Biochemist: The site on BamE from Ferrimonas mixes greasy side chains with charged ones, across strands, a loop and a short helix. How does an antibody cover the nonpolar parts without leaving polar groups unpaired?

The target sequence is: MRWMGITVAALLLLSGCSRITQDNYDKLELGMSKADVEAVIGRADDCSGSMGTETCVWGTDQRQIKVGFAADRAMLFTHKGL

The starting Fv is: VH: QVQLQESGPGLVAPSQSLSITCTVSGFSLSRYIVNWVRQPPGKGLEWLGMIFKDGGTFYNSALKSRLSISKDNSKSQVFLKMNSLHTDDTARYYCARVYDRYMDYWGQGTTVTVSS VL: DIVLTQSPASLSASVGETVTITCRASGNLYNTVAWYQQKQGKSPQLLVYYADNLADGVPSRFSGSGSGTQYSLKINSLQPDDFGSYYCQHGAFDAWTFGGGTKLEIK

Predicted complex (target, then binder):
């Protein structure tokens, strides 16, 4: 059943959102490594960047955390929908 | 009670080096980031750089070739060094504790005059 | 780098008036804006963080607001102790940036 595969993937994405919360966002601090951030909010869903910077996104279009890293130090934090 | 206090040389000649010590109390340098900020007479605030909990540093890109920030956690001291001074480096120099992305406690500042 | 433009650069007002200072950014700040007060001869003090949160001990006659590229600090019912300079600030990556400042003077 192709439908079951799609449903499982959607449920896994929704369960990831339980760590994408205001309380967990508030625990994020300047200078955290990517590993430290992931210990709080889970593995990043998508990361992109170049030349010593990286921006990673957690969550969905409607509920997300975004963190910008320079030299593996969290230097920018944004959120929406939390 | 969180406190920061800067101590510097007062008067320095051009082309020489500036060294300022920030002594902190009421918090641990192993748990907080410290910023350096300066203010020329009658002018606004300029960020110089920061030192992270682990001793890593970021600097203002326009100044980074002349700046060095370091610390000694056991002495509760943060150090600013600036080489190749110009008269434009005349300013009041502050250290400040970082809370999130903002500075919640500032030292009183120390005035450094760069003059012949 | 983000540029912060404060206006006005100076402002004269009387005790009891309400004033508004603005900070315009060259890009979206996502509410990561702080406001500082600096009285003559003193260090800056944090007033507002994350656009609209008052720092501990700051009187409720101060308020911050804004979103995107435009932010404001409002001071209701000015007191004698409110005169001085005000700075907005944003910090990201390798650039922590202050606005040019607003000097608030007694009329």
């Amino acid at each position: 059943m192709r439908w079951m595969g799609i449903t499982v993937a959607a449920l896994l994405l929704l369960s990831g959102c339980s760590r994408i919360t205001q309380d967990n966002y508030d625990k994020l601090e300047l200078g955290m490594s990517k590993a430290d951030v992931e210990a709080v909010i889970g593995r990043a869903d998508d990361c992109s960047g170049s030349m010593g910077t990286e921006t990673c996104v957690w969550g969905t279009d409607q509920r997300q955390i975004k963190v910008g890293f320079a030299a593996d130090r969290a230097m920018l934090f944004t959120h929406k929908g939390l | 009670q969180v406190q920061l206090q800067e101590s510097g040389p007062g008067l320095v000649a051009p082309s020489q080096s500036l060294s300022i010590t920030c002594t902190v109390s009421g918090f641990s340098l192993s748990r907080y980031i410290v910023n350096w900020v300066r203010q020329p007479p009658g002018k606004g605030l300029e960020w110089l750089g920061m030192i992270f909990k682990d001793g890593g540093t970021f600097y203002n890109s326009a100044l980074k070739s002349r700046l060095s920030i370091s610390k000694d956690n056991s002495k509760s001291q943060v150090f600013l060094k600036m080489n190749s001074l110009h008269t434009d480096d005349t300013a009041r120099y502050y250290c400040a504790r970082v809370y999130d992305r903002y500075m919640d406690y500032w030292g009183q500042g120390t005035t450094v005059t760069v003059s012949s | 780098d983000i540029v912060l433009t404060q206006s006005p650069a100076s402002l004269s007002a009387s005790v009891g008036e309400t004033v508004t200072i603005t900070c315009r950014a060259s890009g979206n700040l996502y509410n990561t804006v702080a406001w500082y007060q600096q009285k003559q001869g003193k260090s800056p003090q944090l007033l507002v963080y994350y656009a609209d949160n008052l720092a501990d001990g700051v009187p409720s006659r101060f308020s911050g607001s804004g979103s995107g590229t435009q932010y404001s600090l409002k001071i209701n019912s000015l007191q004698p102790d409110d005169f001085g300079s005000y700075y907005c600030q944003h910090g990201a990556f390798d650039a922590w940036t202050f606005g040019g400042g607003t000097k608030l003077e007694i009329k």

Structural biologist: Every structure and outcome here is computed, with no experiment behind it. Numbering is sequential along each chain; binder residues carry VH or VL, and the rest are the target's. At the start, VH I33 and VL W96 lie against L30, VH aromatics gather around M75, and VL covers the strand from L76 to H79. VH K53 and VH D54 form salt bridges with E29 and R73. Each variant is compared with the parent, the best design so far.

Biochemist: Does VH F52→Q + VH R101→V hurt binding?

Structural biologist: Yes, it is predicted to. In the parent, VH F52 in CDR-H2 rests on G31, R73 and M75, while VH R101 in CDR-H3 lies along L30 and F77. The variant has no reliable placement. Losing a ring and a long side chain could cost packing, but I can't divide the blame.

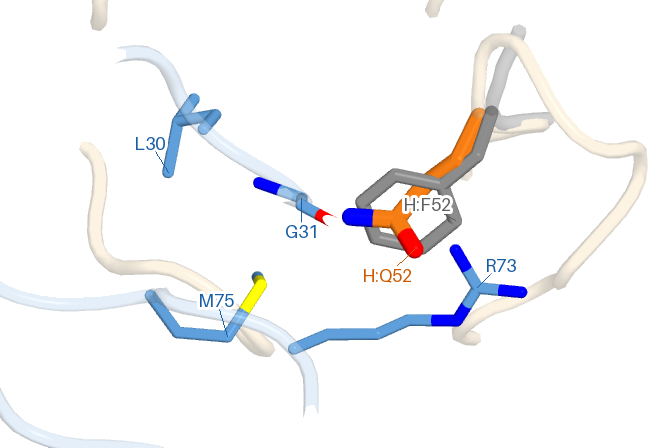
VH F52→Q near L30, G31, R73 and M75, overlaid on the parent's pose, with the old side chain gray, the new one orange and target residues blue. Throughout, dashed lines are the polar contacts of just the one model drawn; the discussion ignores those that don't recur across predictions.

Biochemist: Does VH F58→M + VH R101→T improve binding?

Structural biologist: No, predicted binding is worse. VH F58, also in CDR-H2, covers A70, R73 and M75. Methionine lacks its flat face, and threonine lacks arginine's reach. Either could matter, and the pose is too uncertain to tell.

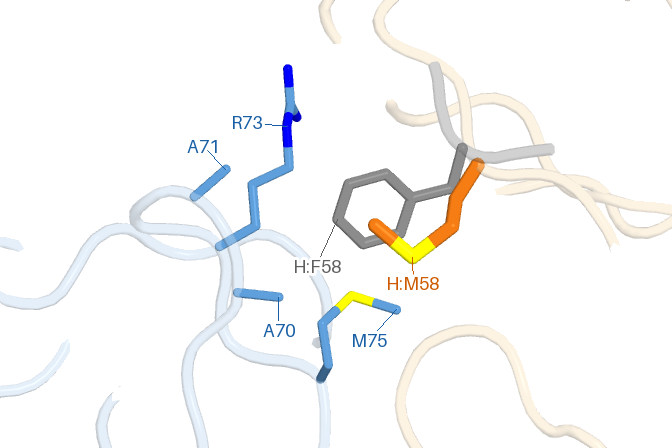
VH F58→M beside A70, A71, R73 and M75.

Biochemist: Is VH D54→E likely to be harmful?

Structural biologist: Yes, likely harmful. Glutamate keeps the charge that pairs with R73, yet the complex no longer settles into a dependable arrangement. I infer that the salt bridge needs aspartate's shorter reach as well as its charge.

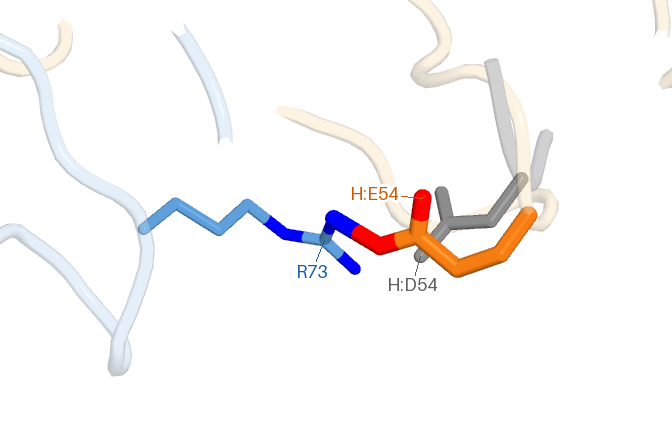
VH D54→E beside R73.

Biochemist: Does VL Y30→W + VL T32→F weaken binding?

Structural biologist: No, it helps in the prediction, and this becomes the parent. In CDR-L1, VL T32 only grazes F77, whereas phenylalanine there lies against L76 and T78. VL W30 doesn't hold the tyrosine's contact with T78, and VH R101 slips off F77. Better nonpolar coverage of the strand is a plausible explanation, though neither change is tested alone.

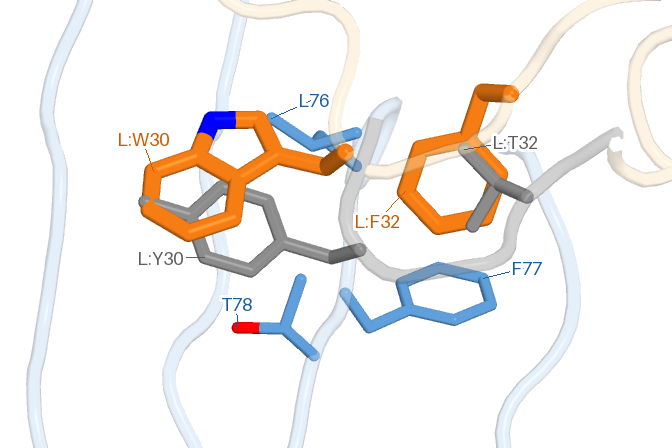
VL Y30→W + VL T32→F with L76, F77 and T78.

Biochemist: Does VH F58→L strengthen binding?

Structural biologist: No, modelled binding is worse. The ring spans A70, A71, R73 and M75 in this parent; leucine reaches only M75. VL F93 also loses F69 and A70. Contacts appear elsewhere, VH R101 with F77, VL W30 with T78 and VL A92 with L76, but apparently don't compensate. This patch seems to need breadth as well as hydrophobicity.

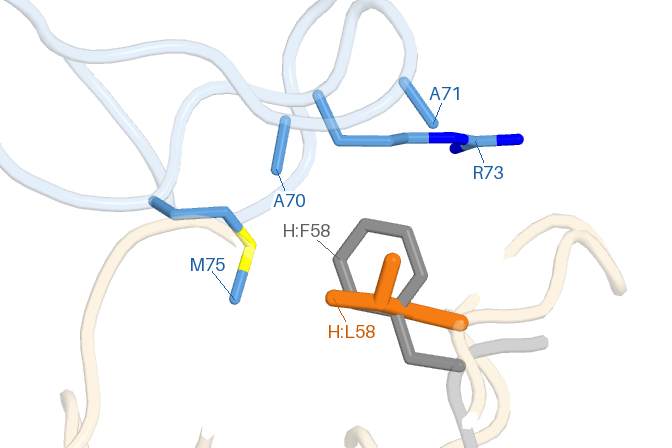
VH F58→L beside A70, A71, R73 and M75.

Biochemist: Is VL A92→F likely to damage binding?

Structural biologist: Yes, likely so. This CDR-L3 alanine just brushes M75, and with phenylalanine there is no trustworthy pose. A light contact needn't mean spare room, and I suspect the ring crowds the strand.

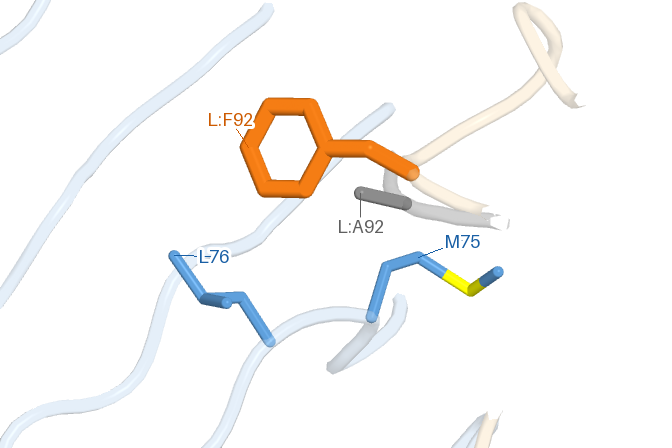
VL A92→F near M75 and L76.

Biochemist: Does VH I33→P + VH K53→Y hurt binding?

Structural biologist: Yes, severely, by the prediction. VH I33 in CDR-H1 presses on L30, and VH K53 pairs with E29. Tyrosine removes that charge, while proline constrains the backbone and takes away its amide hydrogen. The binder's position becomes uncertain, perhaps because two neighbouring holds on the target loop are disturbed together.

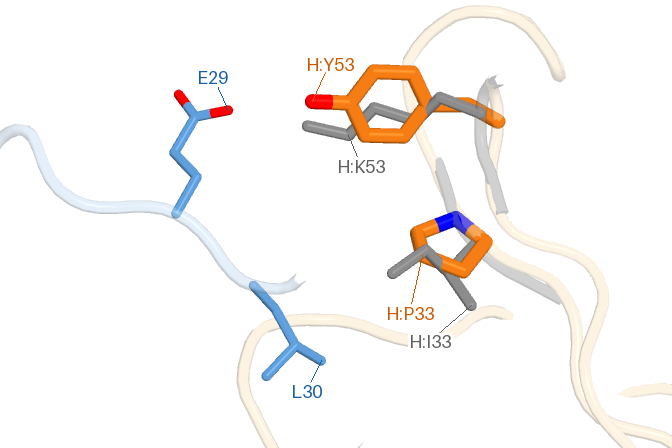
VH I33→P + VH K53→Y near E29 and L30, overlaid on the parent's pose.

Biochemist: Does VH G56→A improve binding?

Structural biologist: No, computed binding is far worse. The glycine makes only glancing contact with R73, yet one added methyl leaves no convincing complex. That contact doesn't explain so large an effect. Possibly CDR-H2 needs a backbone turn that glycine makes easily, or the methyl crowds R73.

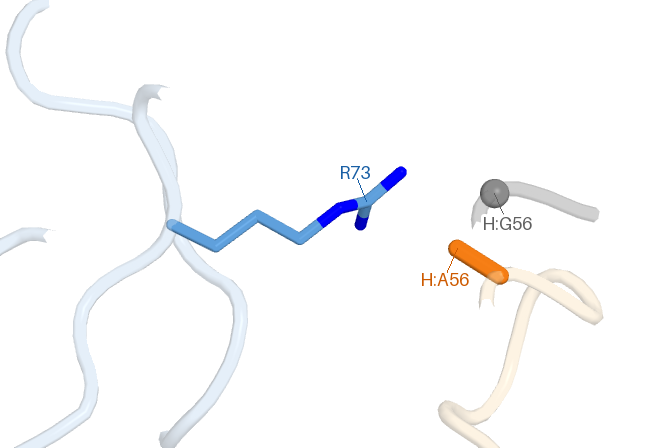
VH G56→A near R73.

Biochemist: Is VH I33→A + VL F93→Y likely to be harmful?

Structural biologist: Yes, likely harmful, with the docking left unresolved. Alanine offers L30 less surface. VL F93 in CDR-L3 sits over G68, F69, A70 and L76, where a tyrosine hydroxyl might lack a partner. Either change could be responsible.

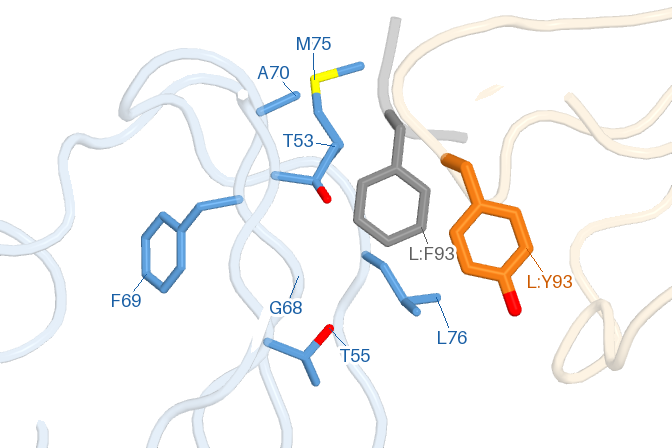
VL F93→Y near G68, F69, A70 and L76.

Biochemist: Does VH I33→L + VH D100→Y impair binding?

Structural biologist: Yes, the predicted loss is large. Leucine moves the branch point of the side chain meeting L30, and tyrosine puts a bulky ring in CDR-H3, where aspartate scarcely reaches L30. A shape mismatch at either is possible, but no firm pose emerges to show which.

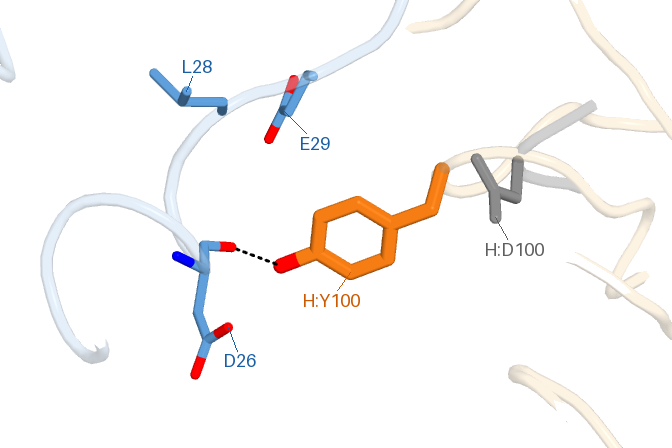
VH D100→Y near D26, L28 and E29.

Biochemist: Does VH D54→Y + VL F93→V help binding?

Structural biologist: No, it is expected to be much worse. Tyrosine can't form the salt bridge to R73, and valine offers far less than the ring covering G68 to A70 and L76. Both losses may contribute; the new contacts can't be assigned reliably.

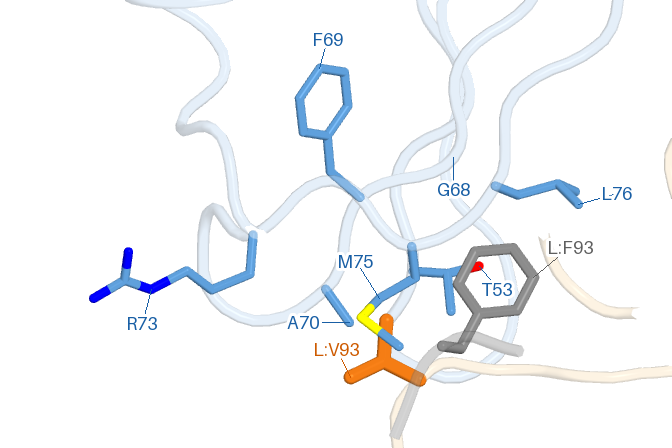
VL F93→V near G68, F69, A70 and L76.

Biochemist: Is VH F52→E + VH F58→Y likely to harm binding?

Structural biologist: Yes, likely very harmful. Both parent rings lie against R73 and M75. Glutamate might seem a match for the arginine, but it brings a charge to the packing on G31 and M75, while tyrosine adds a hydroxyl to the ring covering A70 and A71. Burying polar groups could be costly, though the geometry is undetermined.

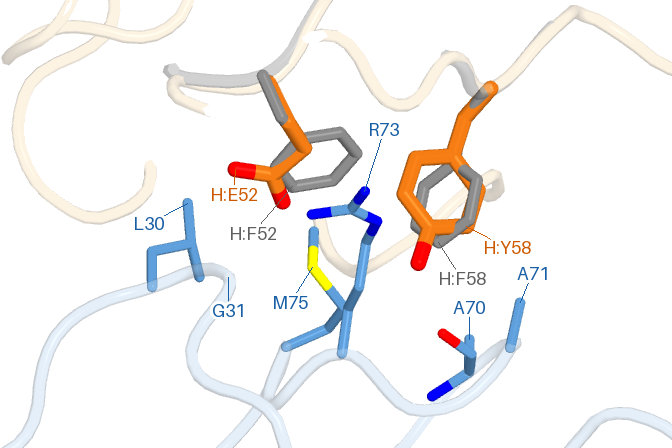
VH F52→E + VH F58→Y near G31, A70, A71, R73 and M75, overlaid on the parent's pose.

Biochemist: Does VH F52→I + VH D54→A hurt binding?

Structural biologist: Yes, badly, in the model, and no clear binding mode remains. Isoleucine replaces the flat ring on G31, R73 and M75 with a branched chain, and alanine removes the salt bridge. R73 presumably loses packing and charge pairing at once.

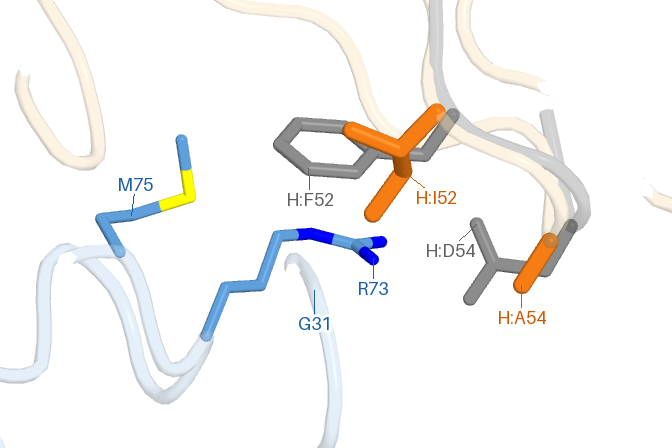
VH F52→I + VH D54→A near G31, R73 and M75, overlaid on the parent's pose.

Biochemist: Does VH D100→R improve binding?

Structural biologist: Yes, it is predicted to, and this is the new parent. Where aspartate hardly meets L30, arginine lies along D26 and hydrogen-bonds to its backbone, while its own backbone bonds with that of L30. VH M50 and VH V98 now touch L30, and VH R101 gains a hydrogen bond to the Y25 backbone. VL F32 does lose T78, and VL F93 loses L76. I infer that a long, positive donor suits this region, with its backbone carbonyls and acidic D26 and E29, although no new salt bridge appears.

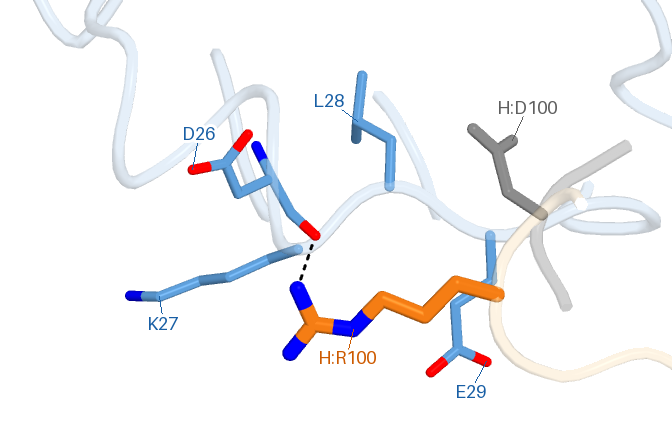
VH D100→R with D26, K27, L28 and E29, the old binder overlaid on the new pose.

Biochemist: Is VH F52→M likely to be harmful?

Structural biologist: Yes, likely very harmful, and here the change stands alone. Methionine is hydrophobic, yet the variant can't be placed with confidence. Glycine has no side chain, so a flat ring can lie close over G31 while meeting R73 and M75. A flexible chain probably can't reproduce that fit.

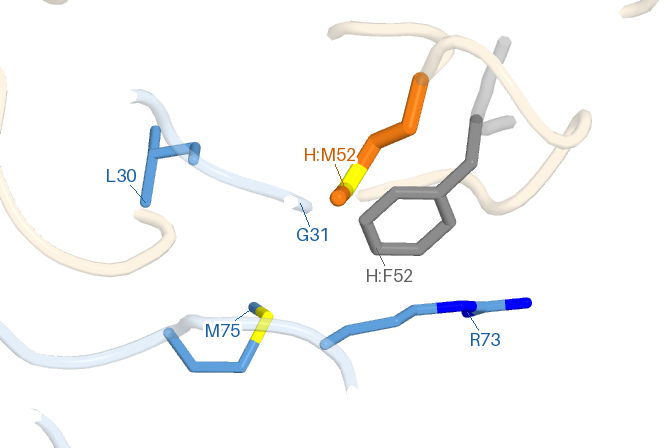
VH F52→M near L30, G31, R73 and M75.

Biochemist: Does VH F52→Y + VL Y50→V weaken binding?

Structural biologist: Yes, predicted binding falls sharply, with no well-defined pose. VL Y50 in CDR-L2 rests on T78 and H79 and hydrogen-bonds to the H79 backbone, which valine's side chain can't do. VH Y52 keeps its ring but adds a hydroxyl that may not fit around G31, R73 and M75. The pairing hides each change's share.

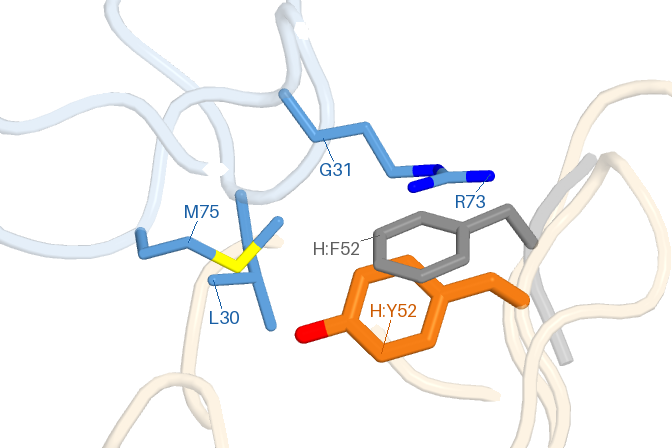
VH F52→Y near L30, G31, R73 and M75.

Biochemist: Does VH R101→K + VL D94→M improve binding?

Structural biologist: Yes, in the prediction, so both are kept. Lysine preserves arginine's hydrogen bonds to the Y25 and L28 backbones and its packing on Y25 and F77, and adds packing on L28. In CDR-L3, VL M94 only skims A70, as the aspartate does. A snugger lysine or the removal of an acid could explain the gain, but the contacts change too little to decide.

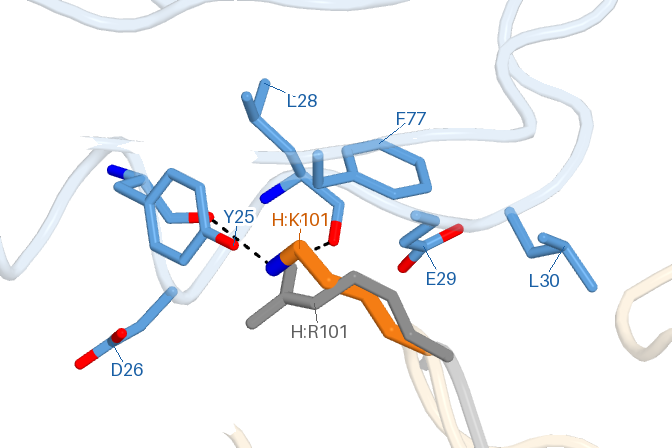
VH R101→K with Y25, L28 and F77.

Biochemist: Which design comes out best overall?

Structural biologist: That one, combining VH D100→R + VH R101→K + VL Y30→W + VL T32→F + VL D94→M. Its predicted binding is far better than the starting design's, and its interface is modelled with confidence.

Its sequence is: VH: QVQLQESGPGLVAPSQSLSITCTVSGFSLSRYIVNWVRQPPGKGLEWLGMIFKDGGTFYNSALKSRLSISKDNSKSQVFLKMNSLHTDDTARYYCARVYRKYMDYWGQGTTVTVSS VL: DIVLTQSPASLSASVGETVTITCRASGNLWNFVAWYQQKQGKSPQLLVYYADNLADGVPSRFSGSGSGTQYSLKINSLQPDDFGSYYCQHGAFMAWTFGGGTKLEIK

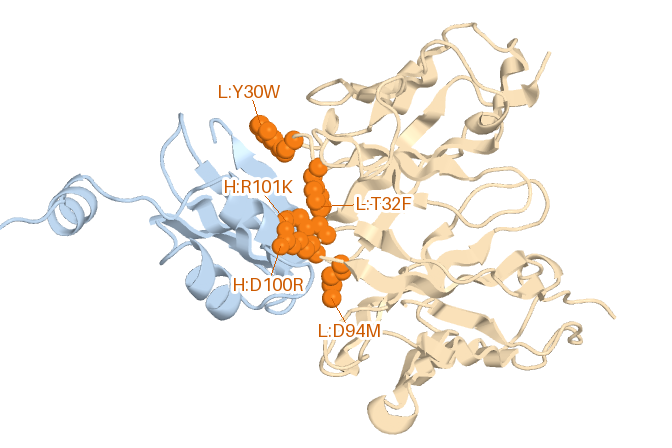
The whole final complex, with the target pale blue, the binder pale orange and side chains that differ from the start as orange spheres.

Biochemist: So what does this target want from a binder?

Structural biologist: The predictions favor broad, flat rings over the patch formed by G31, A70, R73 and M75: phenylalanine at VH 52 and VH 58, with aspartate at VH 54 pairing with R73 and glycine at VH 56. At the helix and adjoining loop, they favor long, positive donors, VH R100 and VH K101, bonding to the backbones of Y25, D26 and L28.

The best model also surrounds L30 with nonpolar VH I33, VH M50, VH V98 and VL W96, and pairs VH K53 with E29. VL W30, VL F32 and VL Y50 cover L76 to H79, and VL F93 covers T53 and G68 to A70. These preferences are less certain, since none is tested alone.

The predictions argue against swapping the CDR-H2 rings for aliphatic chains, lengthening the acid at VH 54, or adding bulk at VH 56 or VL 92. Variants that shorten VH 101 or replace VH I33 or VL F93 also fare worse, though always with a second change. On this surface, keeping a residue's charge or hydrophobicity appears insufficient unless its shape and reach also fit.